User: A glutamate sits directly beside a greasy leucine on one helix of this site. The target is an ABM domain-containing protein from Methanospirillum, possibly just one domain of it, and the binder is an 89-residue minibinder.

Target sequence: MSMLVVIAECRILPDHWQEFEEEMEIITELVKSESGCLRYDTTTSIEEPGLFYIIEEWESKEHFNAHLKTPHMVNHKNVAATWAAKPVRLSLYEVLTIQHIEI

Starting binder: NDDDDDDDDDDDDDDDNKEKKRKRRLLKYIKKQLAQFPPDEEIEDYIKTAIVLIKVLEKYVEDDPEAKKVYDKAIKKLIKLQKKLEKMQ

The two are predicted to dock like this:
Amino acid sequence: MSMLVVIAECRILPDHWQEFEEEMEIITELVKSESGCLRYDTTTSIEEPGLFYIIEEWESKEHFNAHLKTPHMVNHKNVAATWAAKPVRLSLYEVLTIQHIEI
Amino acid sequence: NDDDDDDDDDDDDDDDNKEKKRKRRLLKYIKKQLAQFPPDEEIEDYIKTAIVLIKVLEKYVEDDPEAKKVYDKAIKKLIKLQKKLEKMQ
Repeated sequence: MSMLVVIAECRILPDHWQEFEEEMEIITELVKSESGCLRYDTTTSIEEPGLFYIIEEWESKEHFNAHLKTPHMVNHKNVAATWAAKPVRLSLYEVLTIQHIEI
Repeated sequence: NDDDDDDDDDDDDDDDNKEKKRKRRLLKYIKKQLAQFPPDEEIEDYIKTAIVLIKVLEKYVEDDPEAKKVYDKAIKKLIKLQKKLEKMQ
């Protein structure tokens, strides 16, 4: 059974950066309470203003698919489409294991 | 304008203010979700969402009377949705 890592690459129009950040604060709290969510973090690029990466880890692809069908994610996608400068790019990585190493 | 300065509280006050604003937006979002009436074919998805909303609200009910009111409404809505689903099966 494979876990899933997802990276969402979101480029947001400047007039909507604050709205996107506020939306993602709410979405993150809801998503972290979903079954199978292991990580859901929104980050911003230091080098490209308006570029956000959402870093996700799910117990399985099935959990991720269920996440996409939740009403809060359906609503989020509709609203975020009006804020995005370009279509959101999702990169999905099916992984066998995750190992954490401290340095 | 001046004041007193408040340098030693700067970061803590900013974090508390951000958290209060986030909570207000969260409660507003949850109220909007609870006010919706799902079509019959979406009831199971709304039940799953109501459970998520209740889990989130549990963090705030002890210290926030508005969150407690919303939590109580969410519980009542969940029970109604579960009963409706039961009758459809």

How do they meet?

Reply: All structures and binding effects here are computed, and none has been checked by experiment. That pair is the target's Glu29 and Leu30. They share a helix with Glu22, Glu25, Ile26 and Ser33, while Pro71, His72 and Asn75 lie on another. The binder covers this surface with its first two helices.

User: What happens to binding if the binder takes three swaps: arginine 22 to phenylalanine, arginine 25 to tyrosine and leucine 53 to methionine?

Reply: It likely goes down. In the parent sequence, our best design so far, these first-helix arginines form salt bridges with the target's Glu22, Glu25 and Glu29, while Leu53 on the second helix grazes target Leu30. The variant has no reliable docked structure. Losing positive charge opposite acids is a plausible cause, but the swaps can't be judged separately.

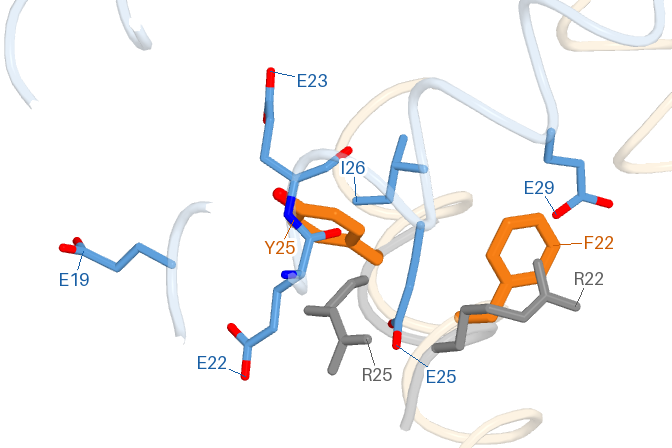
Arginine 22 to phenylalanine and arginine 25 to tyrosine, overlaid on the parent's pose near target Glu22, Glu25 and Glu29, with old side chains gray, new ones orange and target residues blue. The close-ups each come from a single predicted structure, whose polar contacts are dashed; the text follows the consensus of the predictions, so the two can differ.

User: Is arginine 22 to glutamine, on its own, expected to bind less well than the parent?

Reply: Yes, weaker binding is predicted. Binder Arg22 rests against target Glu25 and pairs with Glu29. Glutamine is polar but neutral, so it cannot make that salt bridge, which may be why the variant's placement becomes uncertain.

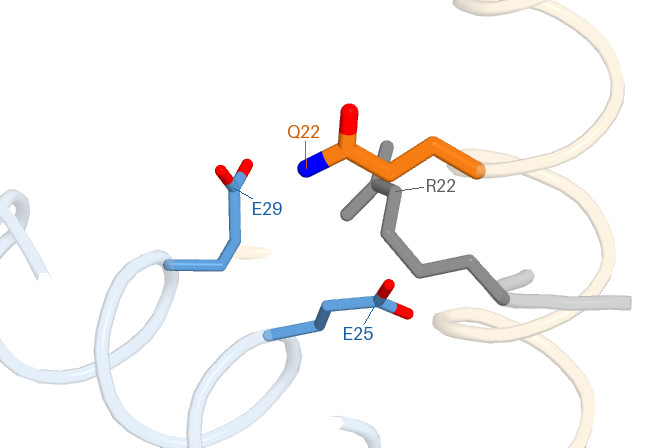
Arginine 22 to glutamine, with target Glu25 and Glu29.

User: Is binding gained by combining tyrosine 29 to methionine, lysine 55 to tyrosine and lysine 59 to leucine?

Reply: No, a loss is predicted. The binder's Tyr29, on the first helix, spans target Ile26, Leu30 and His72. On the second helix, Lys55 hydrogen-bonds to the backbone of target Ser33, and Lys59 pairs with target Glu29. With the ring and both charges gone, no convincing complex emerges, and any of the swaps could be responsible.

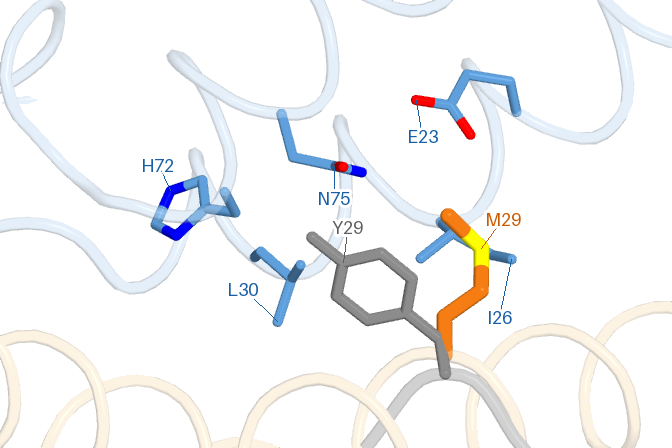
Tyrosine 29 to methionine, overlaid on the parent's pose near target Ile26, Leu30 and His72.

User: What happens with leucine 26 to alanine?

Reply: Binding likely drops. This first-helix leucine lies against the target's Ile26, and the variant no longer docks with confidence. Alanine's methyl group is probably too short to cover that hydrophobic side chain.

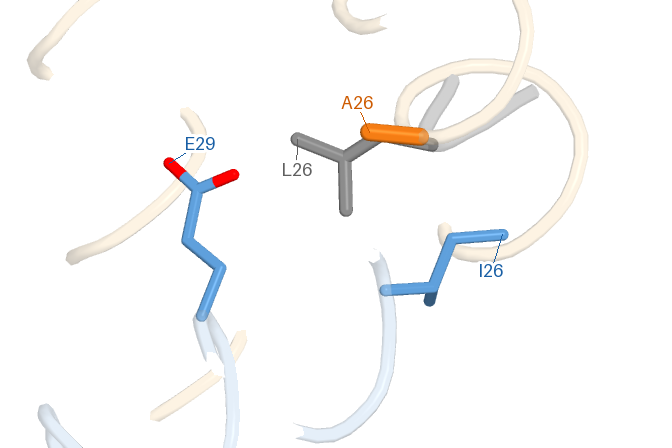
Leucine 26 to alanine, overlaid on the parent's pose beside target Ile26 and Glu29.

User: Would one expect lysine 80 to glutamate to bind less well than the parent?

Reply: No, far better binding is predicted, and this variant becomes the parent sequence. Position 80 is on the binder's third helix, and neither residue makes a lasting contact with the target. Elsewhere, binder Tyr29 gains a hydrogen bond to the backbone of target His72, and Leu53 settles against target Leu30. The charge reversal may act through the binder's own fold, but the contacts don't reveal how.

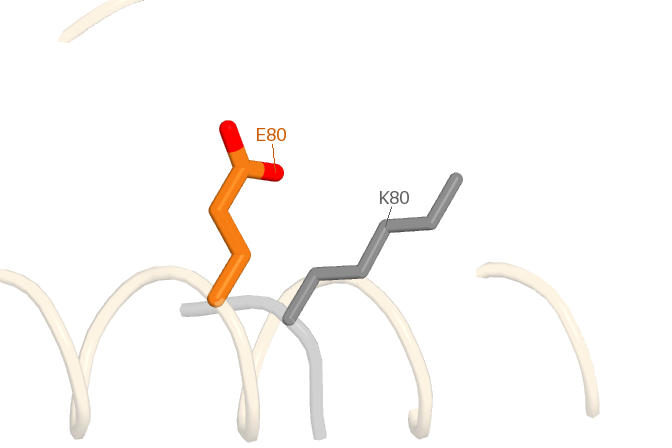
Lysine 80 to glutamate, with no target residue near enough to show.

User: Should valine 56 to leucine be considered a gain?

Reply: No, it is predicted to lose a great deal of binding. Val56, on the binder's second helix, fits against target Glu29 and Leu30. Leucine is also hydrophobic but reaches farther, and the variant finds no dependable binding position. That suggests little room to spare here.

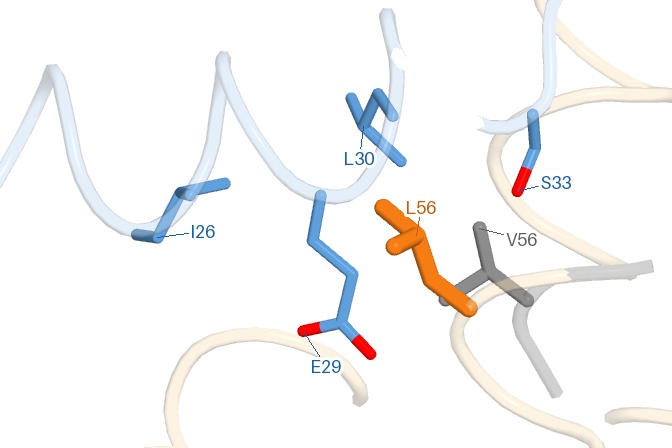
Valine 56 to leucine, overlaid on the parent's pose near target Glu29, Leu30 and Ser33.

User: What does arginine 25 to leucine do to binding?

Reply: It likely goes down. Binder Arg25 leans on target Glu22 and forms a salt bridge with Glu25, whereas leucine only brushes target Ile26. Binder Tyr29 picks up target Ile27, but Leu53 loses Leu30. This acidic edge of the site seems to suit a long, positive side chain.

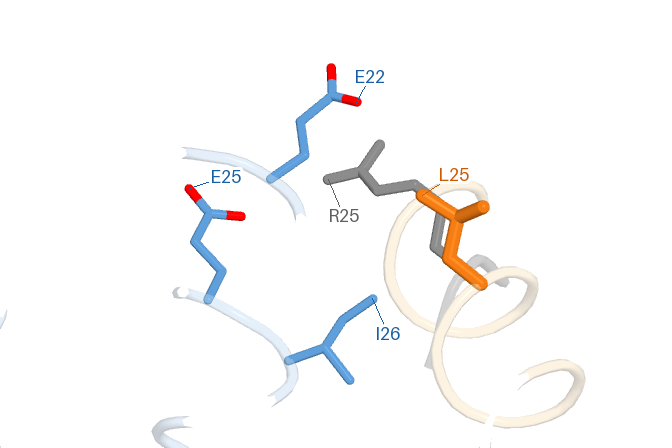
Arginine 25 to leucine, with target Glu22, Glu25 and Ile26.

User: Would tyrosine 60 to arginine be predicted to bind less well than the parent?

Reply: Yes, it is expected to bind less well. Tyr60, on the binder's second helix, both lies against target Glu29 and hydrogen-bonds to it. Arginine makes a salt bridge there instead, but binder Arg22 and Lys59 lose theirs. Arg22 shifts to target Glu25 and Val52 gains target His72, evidently without making up the difference. The new charge may simply compete for a glutamate that already has partners.

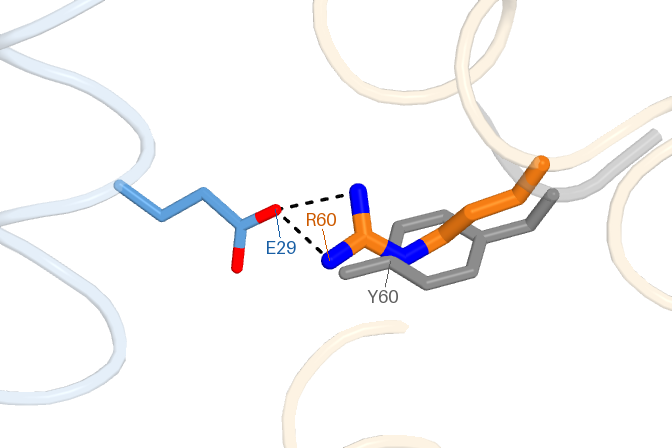
Arginine in place of tyrosine 60, with target Glu29.

User: Is lysine 59 to leucine, on its own, a gain-of-binding variant?

Reply: No, the predicted loss is large. Binder Lys59 forms a salt bridge with target Glu29, and with leucine the complex can't be modelled reliably. A hydrocarbon side chain offers the carboxylate no partner, so the charge probably matters.

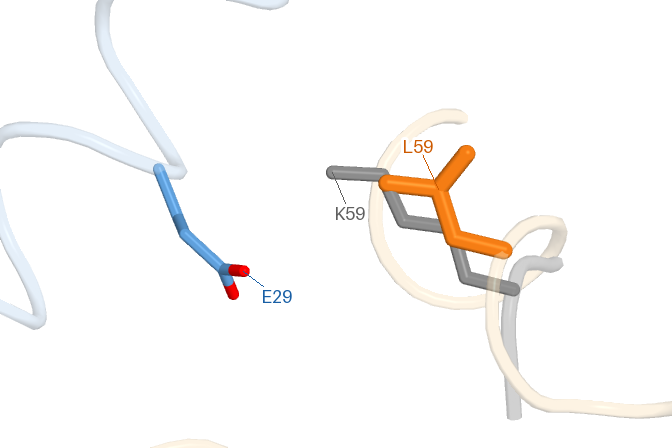
Lysine 59 to leucine, with target Glu29.

User: What happens to binding with tyrosine 60 to glutamine?

Reply: It likely falls. Glutamine hardly reaches target Glu29, giving up the tyrosine's packing and hydrogen bond. Binder Lys59 also loses Glu29, and Lys55 loses its bond to the backbone of target Ser33. The ring may help steady this whole stretch of helix.

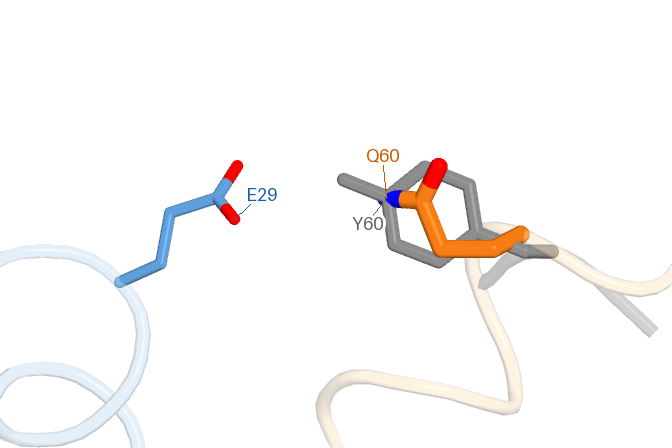
Tyrosine 60 to glutamine, with target Glu29.

User: Would tyrosine 60 to aspartate be expected to bind less well than the parent?

Reply: Yes, the predicted binding is weaker. Aspartate keeps no consistent contact with the target. It is short and carries the same charge as target Glu29, so it seems poorly suited to replace either of the tyrosine's interactions.

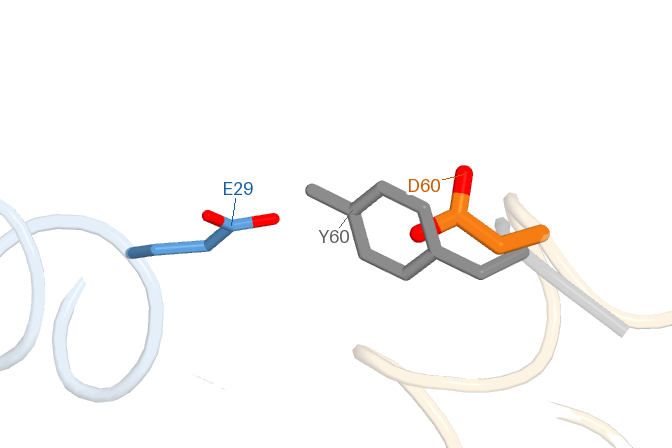
Tyrosine 60 to aspartate, with target Glu29.

User: Should tyrosine 60 to asparagine count as a gain?

Reply: No, predicted binding falls sharply. Asparagine still hydrogen-bonds to target Glu29, but the packing is gone, as are binder Lys55's bond to target Ser33 and Lys59's salt bridge. A hydrogen bond alone appears insufficient, and every replacement tried here lacks the ring. The contacts don't explain why asparagine fares worse than glutamine or aspartate.

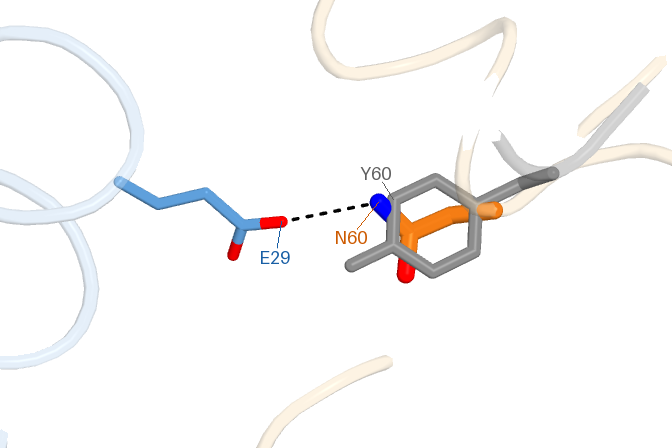
Tyrosine 60 to asparagine, with target Glu29.

User: What happens with threonine 49 to serine?

Reply: Binding likely goes up a great deal, so the swap joins Glu80 in the parent sequence. On the binder's second helix, serine touches target Pro71 and hydrogen-bonds to His72 just as threonine does. The gains are on the first helix, where Leu26 meets target Ile26, Tyr29 meets Ile27 and Gln33 meets Asn75. Dropping a methyl group while keeping the hydroxyl may let the binder sit closer.

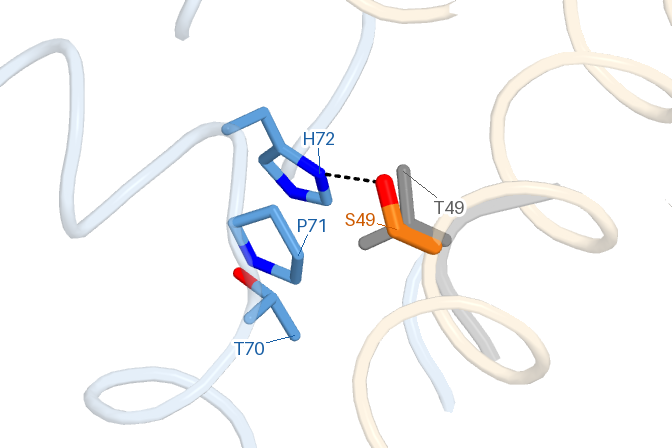
Threonine 49 to serine, with target Thr70, Pro71 and His72.

User: Is the aspartate 45 to serine variant expected to bind less well than the parent?

Reply: Yes, a decline is predicted. Asp45, on the binder's second helix, rests against target Lys69, while serine only skims Lys69 and Pro71. Binder Ser49 and Val52 lose contacts with target His72, and Gln33 stops packing against Asn75. Aspartate's size or its charge near the lysine may hold this end in place, although no salt bridge is seen.

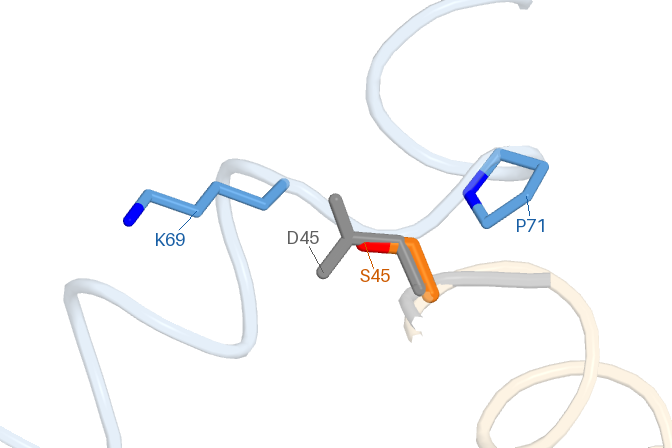
Aspartate 45 to serine, with target Lys69 and Pro71.

User: Does leucine 57 to alanine gain binding?

Reply: No, it is predicted to be about neutral, and the parent keeps its leucine. Neither side chain at this second-helix position engages the target steadily. Binder Gln33 loses its packing against target Asn75, apparently at little cost.

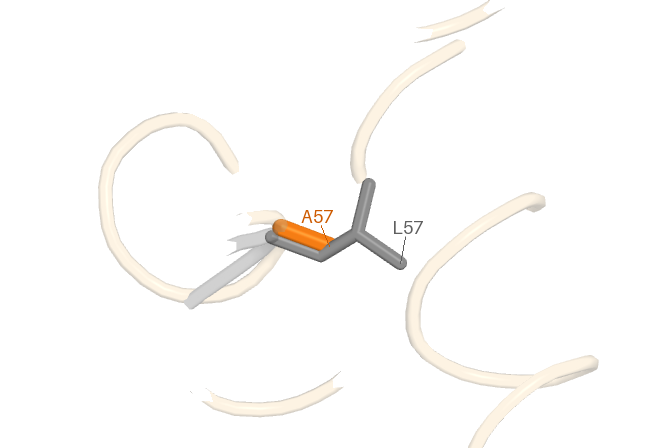
Leucine 57 to alanine, with no target residue close enough to draw.

User: What happens to binding in the glutamine 33 to tyrosine variant?

Reply: It likely goes down steeply. Gln33, on the binder's first helix, lies against target His72 and Asn75 and hydrogen-bonds to the latter. Tyrosine touches target Pro71 instead, and binder Gln36 also loses its hydrogen bond to Asn75. The rigid ring is probably too bulky for the glutamine's place.

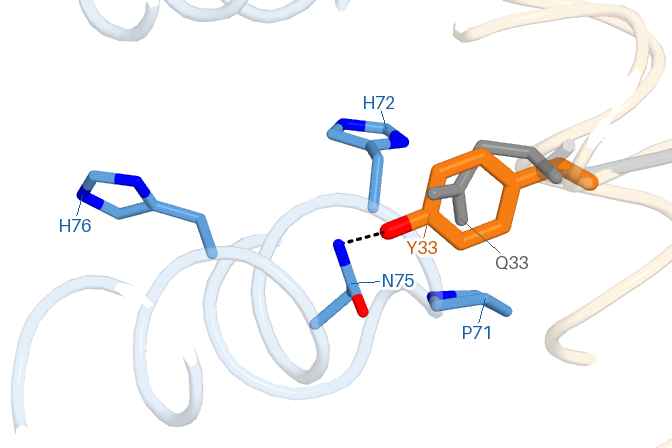
Tyrosine replacing glutamine 33, with target Pro71, His72, Asn75 and His76.

User: Is a variant combining arginine 22 to glutamine, arginine 25 to tyrosine and tyrosine 46 to glutamate expected to bind less well than the parent?

Reply: Yes, it is predicted to bind far less well. The swaps remove the arginines that pair with target Glu29 and Glu25, along with a second-helix ring that covers target Pro71. No trustworthy complex results. This fits the earlier single swaps of those arginines, but the share due to position 46 is unknown.

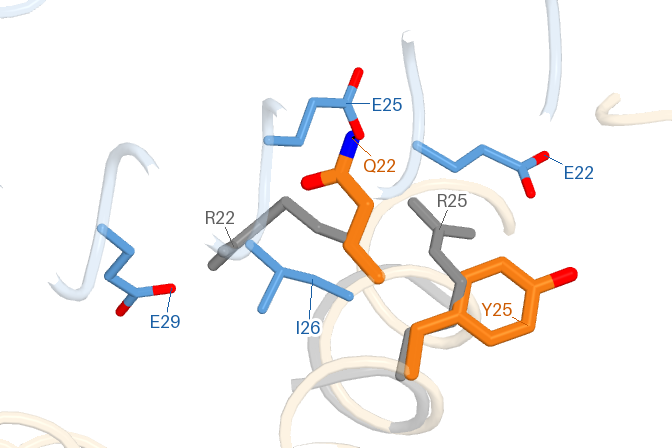
Arginine 22 to glutamine and arginine 25 to tyrosine, with target Glu22, Glu25, Ile26 and Glu29.

User: Is binding gained by combining glutamine 33 to methionine, leucine 53 to phenylalanine and glutamate 58 to glycine?

Reply: Yes, a gain is predicted, and all three swaps are kept. Binder Met33 still lies against target His72 and Asn75, though the hydrogen bonds from positions 33 and 36 to Asn75 disappear. Phe53 touches target Leu30, as leucine does, and also reaches His72. Position 58, on the second helix, stays clear of the target. Binder Leu26 gains target Leu30, while Tyr29 adds packing against His72 and a hydrogen bond to Asn75. Fuller packing around Leu30 and His72 may explain the gain, but no single swap can be credited.

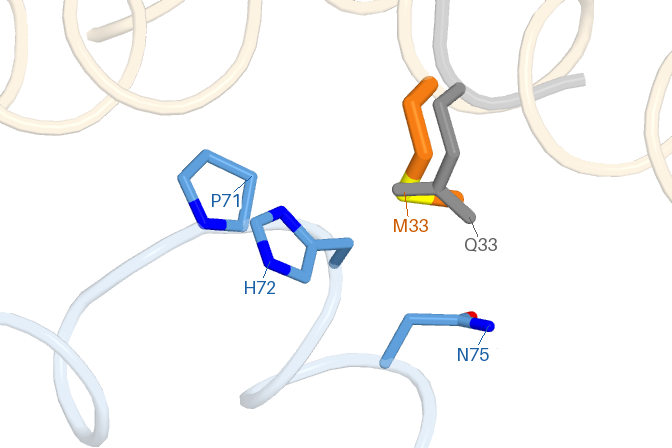
Glutamine 33 to methionine, with target Pro71, His72 and Asn75.

User: Which design comes out best overall?

Reply: That last variant, which carries Met33, Ser49, Phe53, Gly58 and Glu80. Its interface is modelled with confidence, and it is predicted to bind far better than the starting binder.

Final sequence: NDDDDDDDDDDDDDDDNKEKKRKRRLLKYIKKMLAQFPPDEEIEDYIKSAIVFIKVLGKYVEDDPEAKKVYDKAIKKLIELQKKLEKMQ

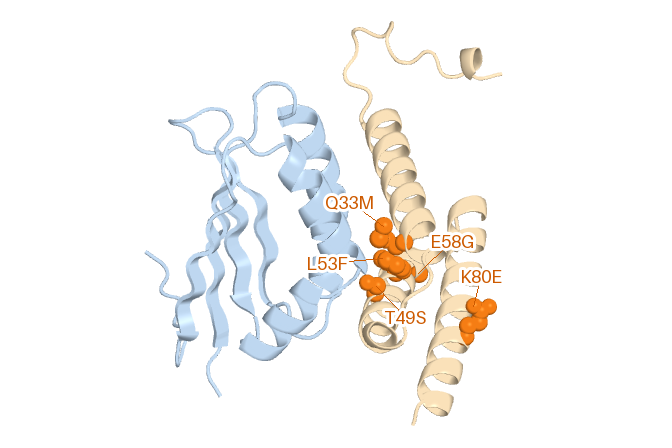
The final complex, with the target pale blue, the binder pale orange and side chains that differ from the start as orange spheres.

User: So what does this target want from a binder?

Reply: The predictions favor a snug hydrophobic center with charged partners along its edge. The target's Ile26, Leu30 and His72 are covered by binder Leu26, Tyr29, Val52, Phe53 and Val56. Its Glu25 and Glu29 call for positive side chains at binder positions 22, 25 and 59, plus a tyrosine at 60 that both packs and hydrogen-bonds.

Toward the target's Lys69, Pro71 and Asn75, the models favor aspartate at binder position 45, a small hydroxyl side chain at 49 and a flexible one at 33. Glutamate at 80 is also favored, despite lying away from the interface.

The predictions argue against neutralizing the positive residues that face the glutamates, replacing Tyr60 even with a positive charge, shrinking Leu26, enlarging Val56 or putting a bulky ring at position 33.